Tuning a minibinder against a Marinimicrobia imine deaminase

The target is a reactive intermediate/imine deaminase from a Marinimicrobia bacterium: MKRPLSNKTNIPLGPYSQYICSDNYVFTSGQIGINPSSGKLINNNFDDQLLQILENISKLLEESGSSFNKIIKITIYLTDLSNFNELNSILSMFYENKDFDNLPARSTVQVSRLPKDALIEIDVVAKL

The starting design is a 64-residue minibinder: SSEPPTREELLEVERILREAIARGDRALIRQIREQLPDMYRKAEGNSELRAIIKRIHAIIEEYQ

In silico complex, binder last:
């Protein structure tokens, strides 16, 4: 299994890998909008946290030998489901510029709280 | 460019998009669509610019 740390500023919060590759799939840990340069949340803005997560996931997938367009499952945790339409708007914009065979299967749920008081957390499963 | 688009530039892109739709210029519409994610990222912290970019995207989605 590959366990590279994608960058020094995206520090794990506990005993887990950023991603694990197994049986032609890559599984990422949950990602929050950590600015890799500062090691802290990018800011308190939903859109910016989401964009930072998508960038961080893309870098993790590329390091693993996958790519964003190979995502087959995306799980999204929000602290406030009122952001659901904003989430869809941004994802729609970014999916249109990727060569997906099929859009990922998706779950979106509200949770009480996320690490570092993030507004959004995402994990993905992608093909290698 | 690394600079965000100006408000005036985005309004011009919107005008160009509406003309491209009117004449069925699918290549230009696709070109505009492909630039939106980068424009959106560059407009970090600017809710007015991001609202205009989202409107441009919605126009393209409705055209399809």
């Amino acid at each position: 299994m590959k366990r590279p740390l994608s960058n020094k500023t995206n520090i794990p919060l506990g005993p887990y890998s950023q991603y694990i590759c197994s049986d032609n799939y890559v599984f990422t840990s949950g990602q929050i909008g950590i600015n890799p340069s500062s090691g802290k949340l990018i800011n308190n803005n939903f859109d910016d946290q989401l964009l930072q997560i998508l960038e961080n996931i893309s870098k993790l997938l590329e390091e693993s030998g996958s790519s964003f367009n190979k995502i087959i499952k995306i799980t999204i945790y929000l602290t406030d489901l009122s952001n659901f339409n904003e989430l869809n708007s941004i994802l729609s914009m970014f999916y249109e510029n990727k060569d997906f065979d099929n859009l990922p299967a998706r779950s979106t749920v509200q949770v009480s709280r996320l690490p570092k008081d993030a507004l959004i957390e995402i994990d993905v499963v992608a093909k290698l | 460019s690394s600079e965000p688009p100006t408000r005036e530039e985005l309004l011009e892109v919107e005008r160009i998009l509406r003309e491209a739709i009117a004449r069925g210029d699918r290549a230009l519409i696709r070109q505009i669509r492909e630039q939106l994610p980068d424009m959106y990222r560059k407009a970090e912290g600017n809710s007015e610019l991001r609202a205009i970019i989202k409107r441009i995207h919605a126009i393209i989605e409705e055209y399809q």

The site spans two helical stretches of the target. One carries Asp47, Asp48, Leu51 and Glu55, and the other Glu86, Ser92, Met93 and Phe94, with Glu96 and Asn97 just beyond. The binder meets this mix of acidic and greasy side chains with its second and third helices and the loop between them. All structures and binding effects here are model predictions, and experiments might disagree.

Each variant is built on the best design so far, the incumbent, and compared with it. Mutations always refer to the binder.

Variant 1. The mutation p.Ser47Asp changes a third-helix serine that has no lasting contact with the target. Carrying it, the binder is predicted to bind no differently, and the starting design remains the incumbent. The aspartate also stays clear of the target, so its charge presumably matters little.

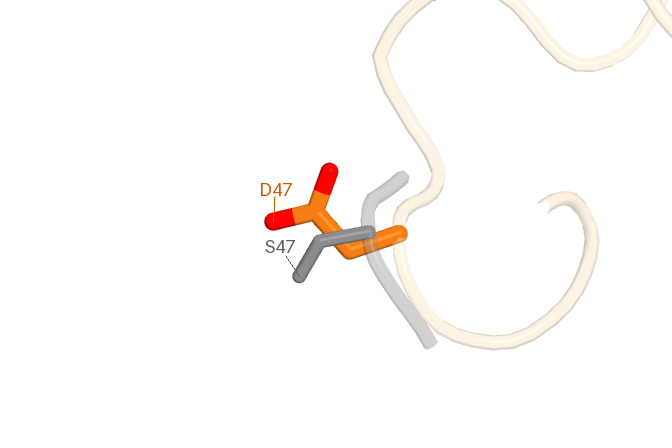
The p.Ser47Asp site, with no target residue near enough to draw; close-ups show the old side chain in gray, the new one in orange and target residues in blue. These views use one predicted model apiece and draw its polar contacts as dashes; the description keeps to bonds found in a majority of the models.

Variant 2. Leu11, in the binder's first helix, lies away from the interface. Following p.Leu11Glu, the complex is predicted to be about equally stable, and the mutation is not kept. The glutamate finds no partner on the target either.

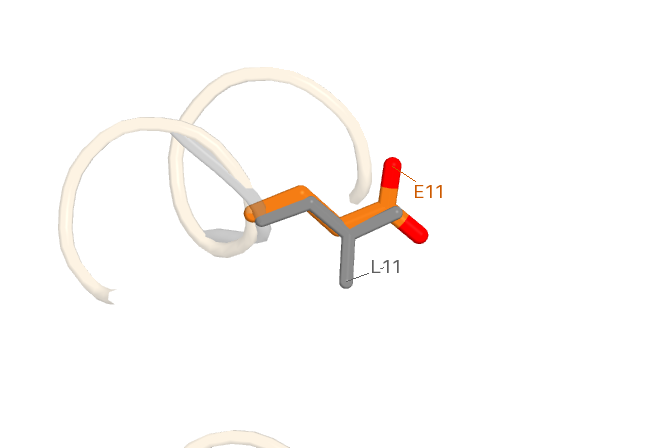
The p.Leu11Glu site, with no target residue close enough to show.

Variant 3. In the third helix, p.Arg50Tyr replaces an arginine that forms a salt bridge with the target's Asp48. For this binder, the change is predicted to hinder binding, and it is dropped. The variant cannot be placed reliably on the target, so its contacts are unknown. A bulky, uncharged ring may fit poorly at this acidic spot.

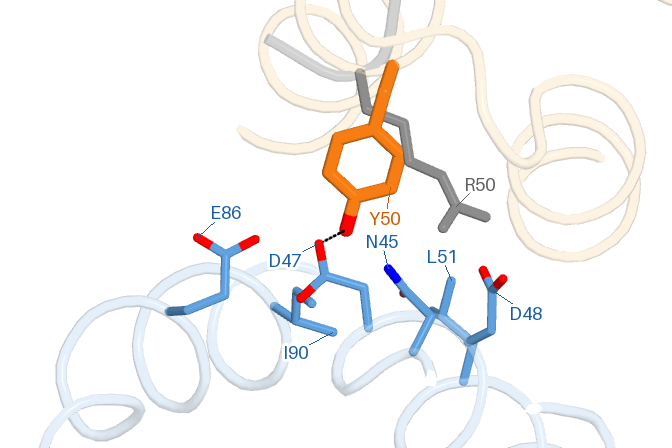
The p.Arg50Tyr mutation near the target's Asn45, Asp47, Asp48 and Leu51.

Variant 4. Next comes p.Val13Met + p.Glu34Gly + p.Glu44Ile. Val13 is off the interface in the first helix, Glu34 in the second hydrogen-bonds through its backbone to the target's Asn97, and Glu44 in the loop lies against the like-charged Asp48. This variant is predicted to show stronger binding, and it becomes the incumbent. Met13 stays off the target, Gly34 keeps the backbone bond, and Ile44 grazes the target's Ile42 and Asp48. Relief of charge repulsion is a plausible reason, but no single mutation can be credited.

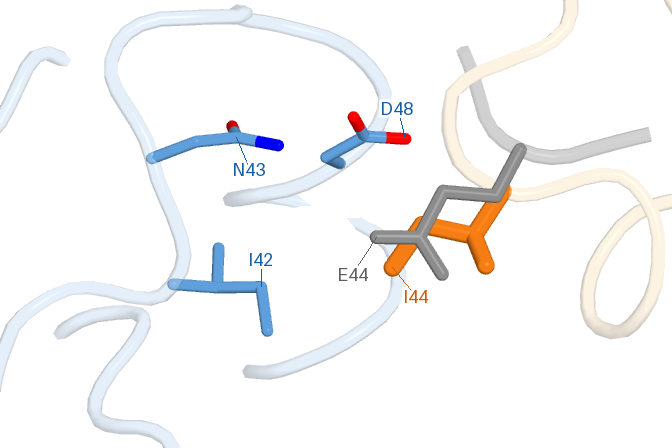
The p.Glu44Ile mutation beside the target's Ile42, Asn43 and Asp48.

Variant 5. With p.Arg50Lys, the arginine paired with the target's Asp48 becomes another positive residue. The variant's modelled engagement with the target intensifies, and it takes over as incumbent. Lys50 keeps the salt bridge and adds a hydrogen bond to the target's Asn45, while the binder's Ile44 now reaches Leu51. The slimmer side chain may let this corner settle more snugly than arginine or tyrosine allows.

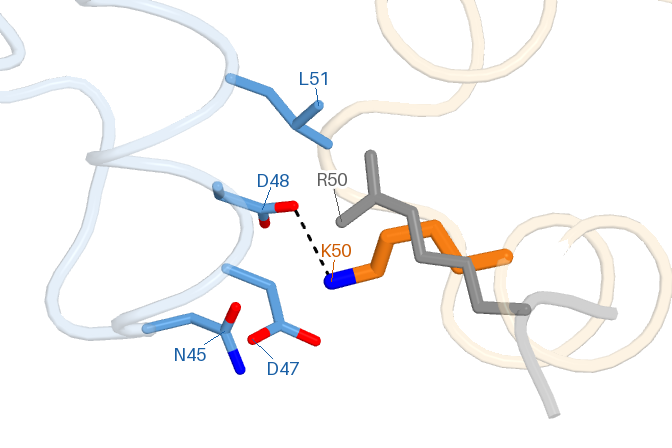
The p.Arg50Lys mutation with the target's Asn45, Asp47, Asp48 and Leu51.

Variant 6. Pro37, in the binder's second helix, rests against the target's Met93 and Phe94. Should the binder carry p.Pro37Val, its predicted affinity will fall, so proline stays. Valine touches the same residues, and the binder's Arg33 gains a hydrogen bond to the Met93 backbone, but its Ile53 loses touch with Met93. The proline ring may shape the helix in a way that suits this patch, though the contacts do not settle the matter.

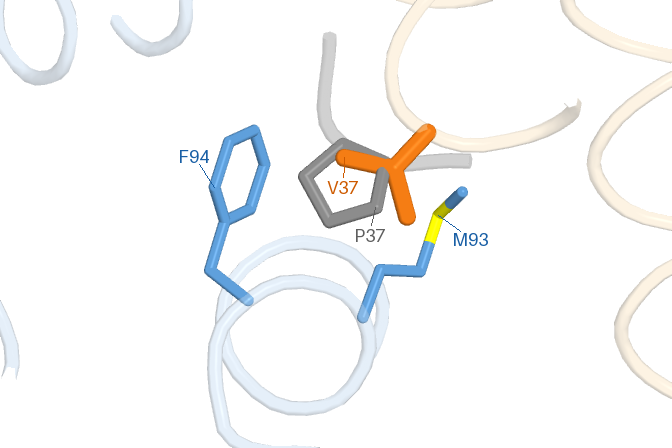
The p.Pro37Val mutation facing the target's Met93 and Phe94.

Variant 7. Near the end of the third helix, p.Glu61Asp shortens a side chain that hydrogen-bonds to the target's Ser92 and sits near the like-charged Glu96. With it, the binder is expected to be no stronger or weaker, and the incumbent stands. Asp61 falls short of the target, so losing the bond and easing the repulsion may cancel out.

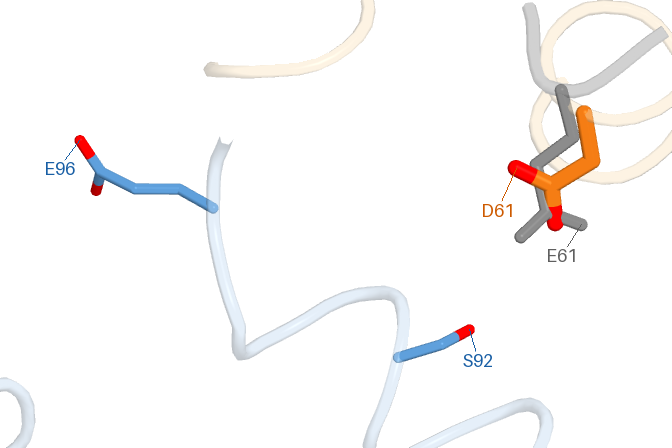
The p.Glu61Asp mutation near the target's Ser92 and Glu96.

Variant 8. The combination p.Pro37Val + p.His57Glu + p.Glu61Gln alters the proline on Met93 and Phe94, the glutamate bonded to Ser92, and a third-helix histidine that touches Met93 and hydrogen-bonds to Glu96. Following these mutations, the modelled complex is less stable, and none is kept. Val37 adds contact with Asn97, Glu57 keeps Met93 but loses Glu96, and Gln61 leaves the target. The binder's Ile53 again loses Met93, while its Arg33 gains a salt bridge to Glu96. Since p.Pro37Val is unfavorable alone, the other mutations need not be to blame.

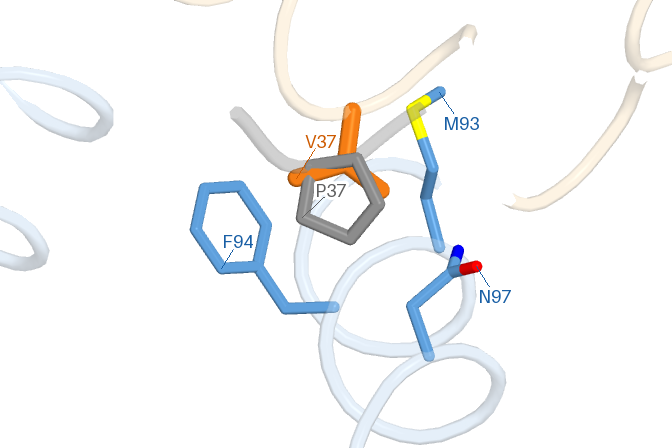
The p.Pro37Val mutation in the combined variant, with the target's Met93, Phe94 and Asn97.

Variant 9. The mutation p.Arg41Leu replaces a second-helix arginine that leans on the target's Glu55 and Phe94. For this binder, it helps predicted binding greatly, giving a new incumbent. Leu41 keeps both contacts and adds Leu51, while the binder's Arg33 now lies against Met93 and hydrogen-bonds to the backbone of Ser92 and Met93. Arginine made no salt bridge with Glu55, and a compact hydrophobic side chain probably fits better between Leu51 and Phe94.

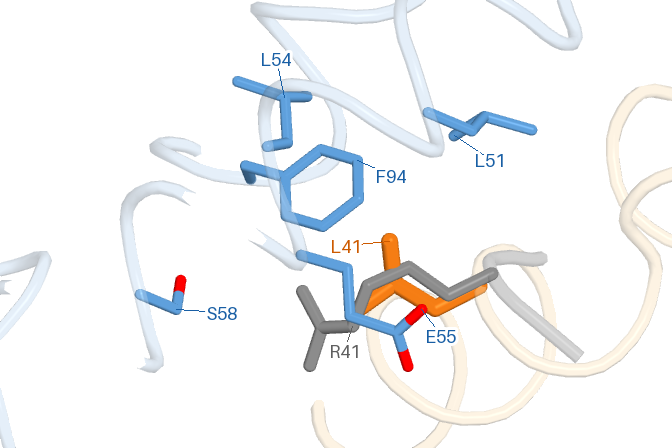
The p.Arg41Leu mutation among the target's Leu51, Leu54, Glu55 and Phe94.

Variant 10. Next door, the binder's Tyr40 covers the target's Leu51, Ile90 and Met93. The p.Tyr40Met variant is predicted to bind more strongly, and it becomes the incumbent. Met40 keeps Leu51 and Met93 but gives up Ile90, and the binder's Lys50 loses its bond to Asn45. The lost contacts do not explain the gain; perhaps flexible methionine molds to this greasy surface better than a rigid ring.

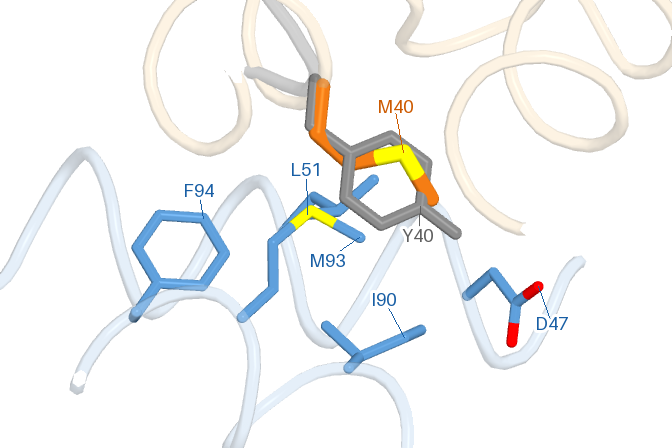
The p.Tyr40Met mutation with the target's Leu51, Ile90, Met93 and Phe94.

Variant 11. In the third helix, p.Lys54Val removes a lysine that forms salt bridges with the target's Asp47 and Glu86. Computed engagement with the target remains steady, and lysine is retained. Val54 only brushes Met93, and the binder's Lys50 regains its bond to Asn45. That may compensate, or the salt bridges may be worth little in competition with water.

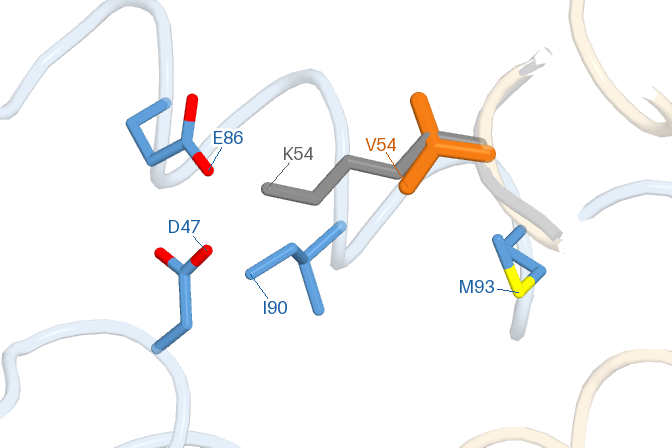
The p.Lys54Val mutation near the target's Asp47, Glu86, Ile90 and Met93.

Variant 12. The binder's Leu41 nestles against the target's Leu51, Glu55 and Phe94. With p.Leu41Asn, affinity is expected to fall, so leucine stays. Asn41 holds only Phe94, and the binder's Ile44 loses contact with Gln52. Asparagine is close to leucine in size but polar, which suggests that hydrophobic character matters here.

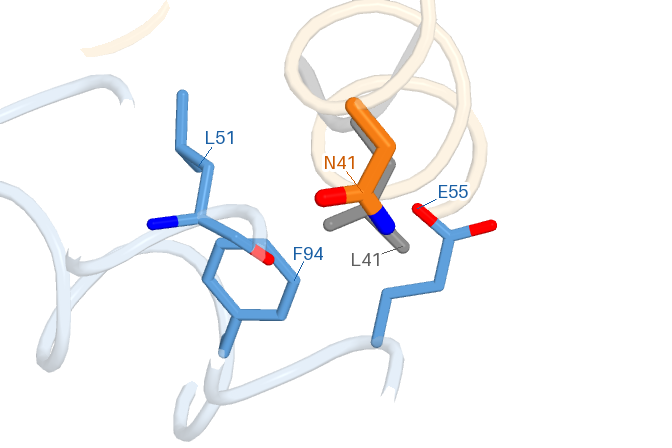
The p.Leu41Asn mutation facing the target's Leu51, Glu55 and Phe94.

Variant 13. The mutation p.Leu36Tyr enlarges a second-helix residue that touches the target's Met93. Carrying it, the binder is predicted to be far weaker, and the variant is discarded. Tyr36 still touches Met93, which gains the binder's Lys54 as a neighbor and loses Ile53. That exchange says little about the size of the drop, but the ring may crowd the binder's helices around Met93.

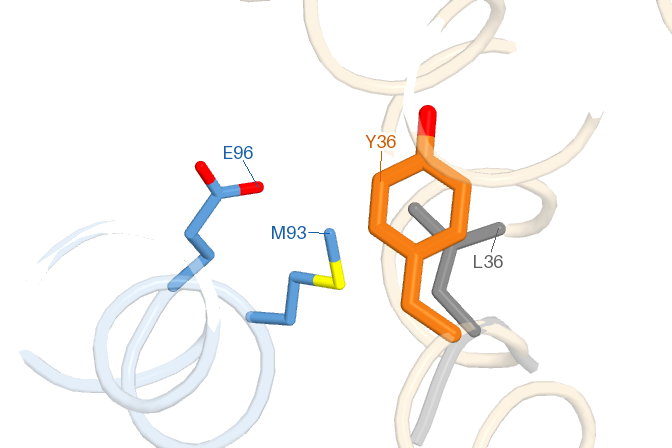
The p.Leu36Tyr mutation beside the target's Met93 and Glu96.

Variant 14. The binder's Gly34 has no persistent target contact in the current incumbent. Following p.Gly34Tyr, the complex is computed to be about as stable, and glycine remains. The ring only skims the target's Glu96, suggesting a rim position with room to spare.

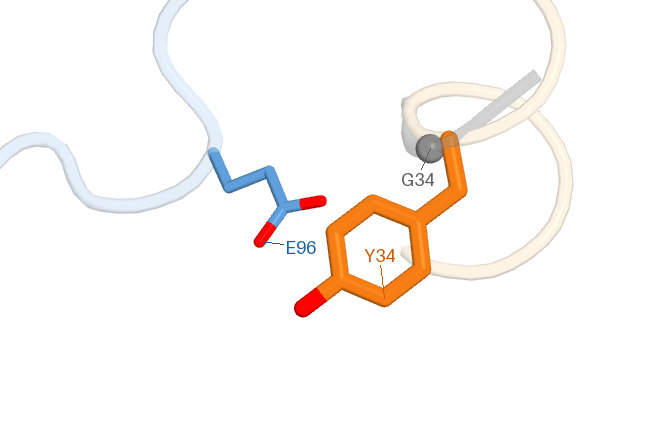
The p.Gly34Tyr mutation near the target's Glu96.

Variant 15. The mutation p.Lys50His replaces the lysine that lies along the target's Asp47 and pairs with Asp48. It is predicted to be binding-neutral and is not carried forward. His50 trades those contacts for Leu51, while the binder's Leu36 and Ile53 lose Met93 and its Lys54 gains it. The salt bridge thus seems replaceable, and side-chain fit may explain why histidine is tolerated where the larger tyrosine was not.

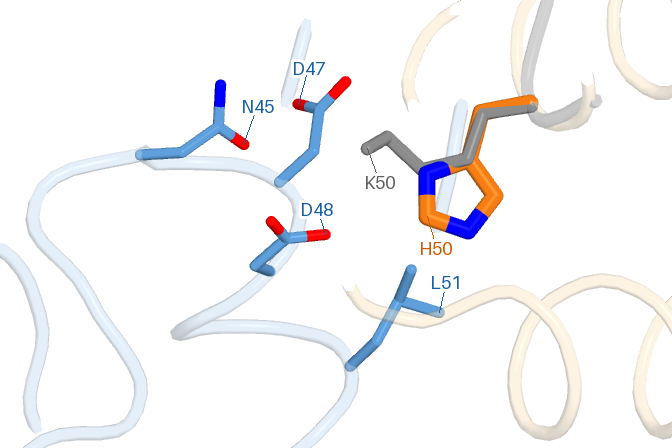
The p.Lys50His mutation with the target's Asn45, Asp47, Asp48 and Leu51.

Variant 16. Arg33, in the binder's second helix, touches the target's Met93 and hydrogen-bonds to the backbone there and at Ser92. The p.Arg33Gln variant is expected to bind on par with the incumbent, which is kept. Gln33 makes none of those contacts, so they probably contribute little.

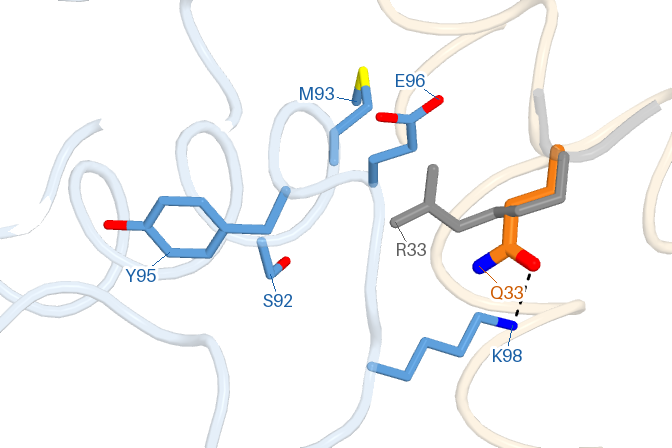
The p.Arg33Gln mutation near the target's Ser92, Met93 and Glu96.

Variant 17. The combination p.Pro5Tyr + p.Met40Tyr + p.Leu41Arg changes a loop proline away from the target and restores the starting residues at positions 40 and 41, where methionine touches Leu51 and Met93, and leucine touches Leu51, Glu55 and Phe94. Predicted engagement fades sharply, and the incumbent stays. Tyr5 remains off the target, Tyr40 adds Ile90 and a hydrogen bond to Asp47, Lys50 bonds to Asn45, and Arg41 loses Leu51. The drop agrees with variants 9 and 10 despite the extra hydrogen bonds, though Tyr5 could also play a part.

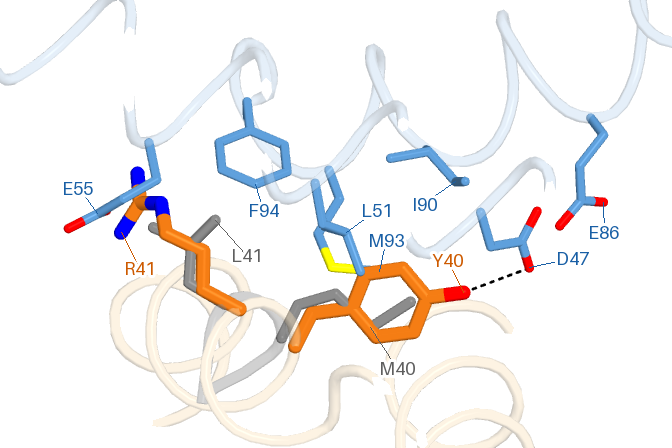
The p.Met40Tyr + p.Leu41Arg mutations with the target's Asp47, Leu51, Glu55, Ile90, Met93 and Phe94.

The best design overall is variant 10, which carries p.Val13Met + p.Glu34Gly + p.Tyr40Met + p.Arg41Leu + p.Glu44Ile + p.Arg50Lys. It has a confidently modelled interface and is predicted to bind far better than the starting design.

Its sequence is: SSEPPTREELLEMERILREAIARGDRALIRQIRGQLPDMMLKAIGNSELKAIIKRIHAIIEEYQ

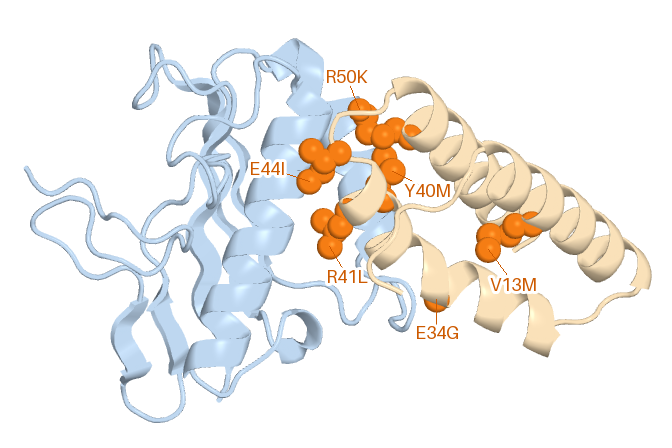
The final complex, with the target in pale blue, the binder in pale orange and side chains that differ from the start as orange spheres.

The predictions favor a binder that covers the target's Leu51, Met93 and Phe94 with well-fitted hydrophobic side chains. That means leucine at binder position 41, methionine at 40, and the original Leu36 and Pro37, with Ile53 and His57 also flanking Met93. Beside the target's Asp48, they favor lysine at 50, with histidine about as good, and perhaps an uncharged residue at 44, although that mutation was never tried alone. The polar contacts of binder positions 33, 54 and 61 look individually dispensable, and position 34 has room for variety. The choices to avoid are tyrosine at 36 or 50, valine at 37, and arginine or asparagine at 41.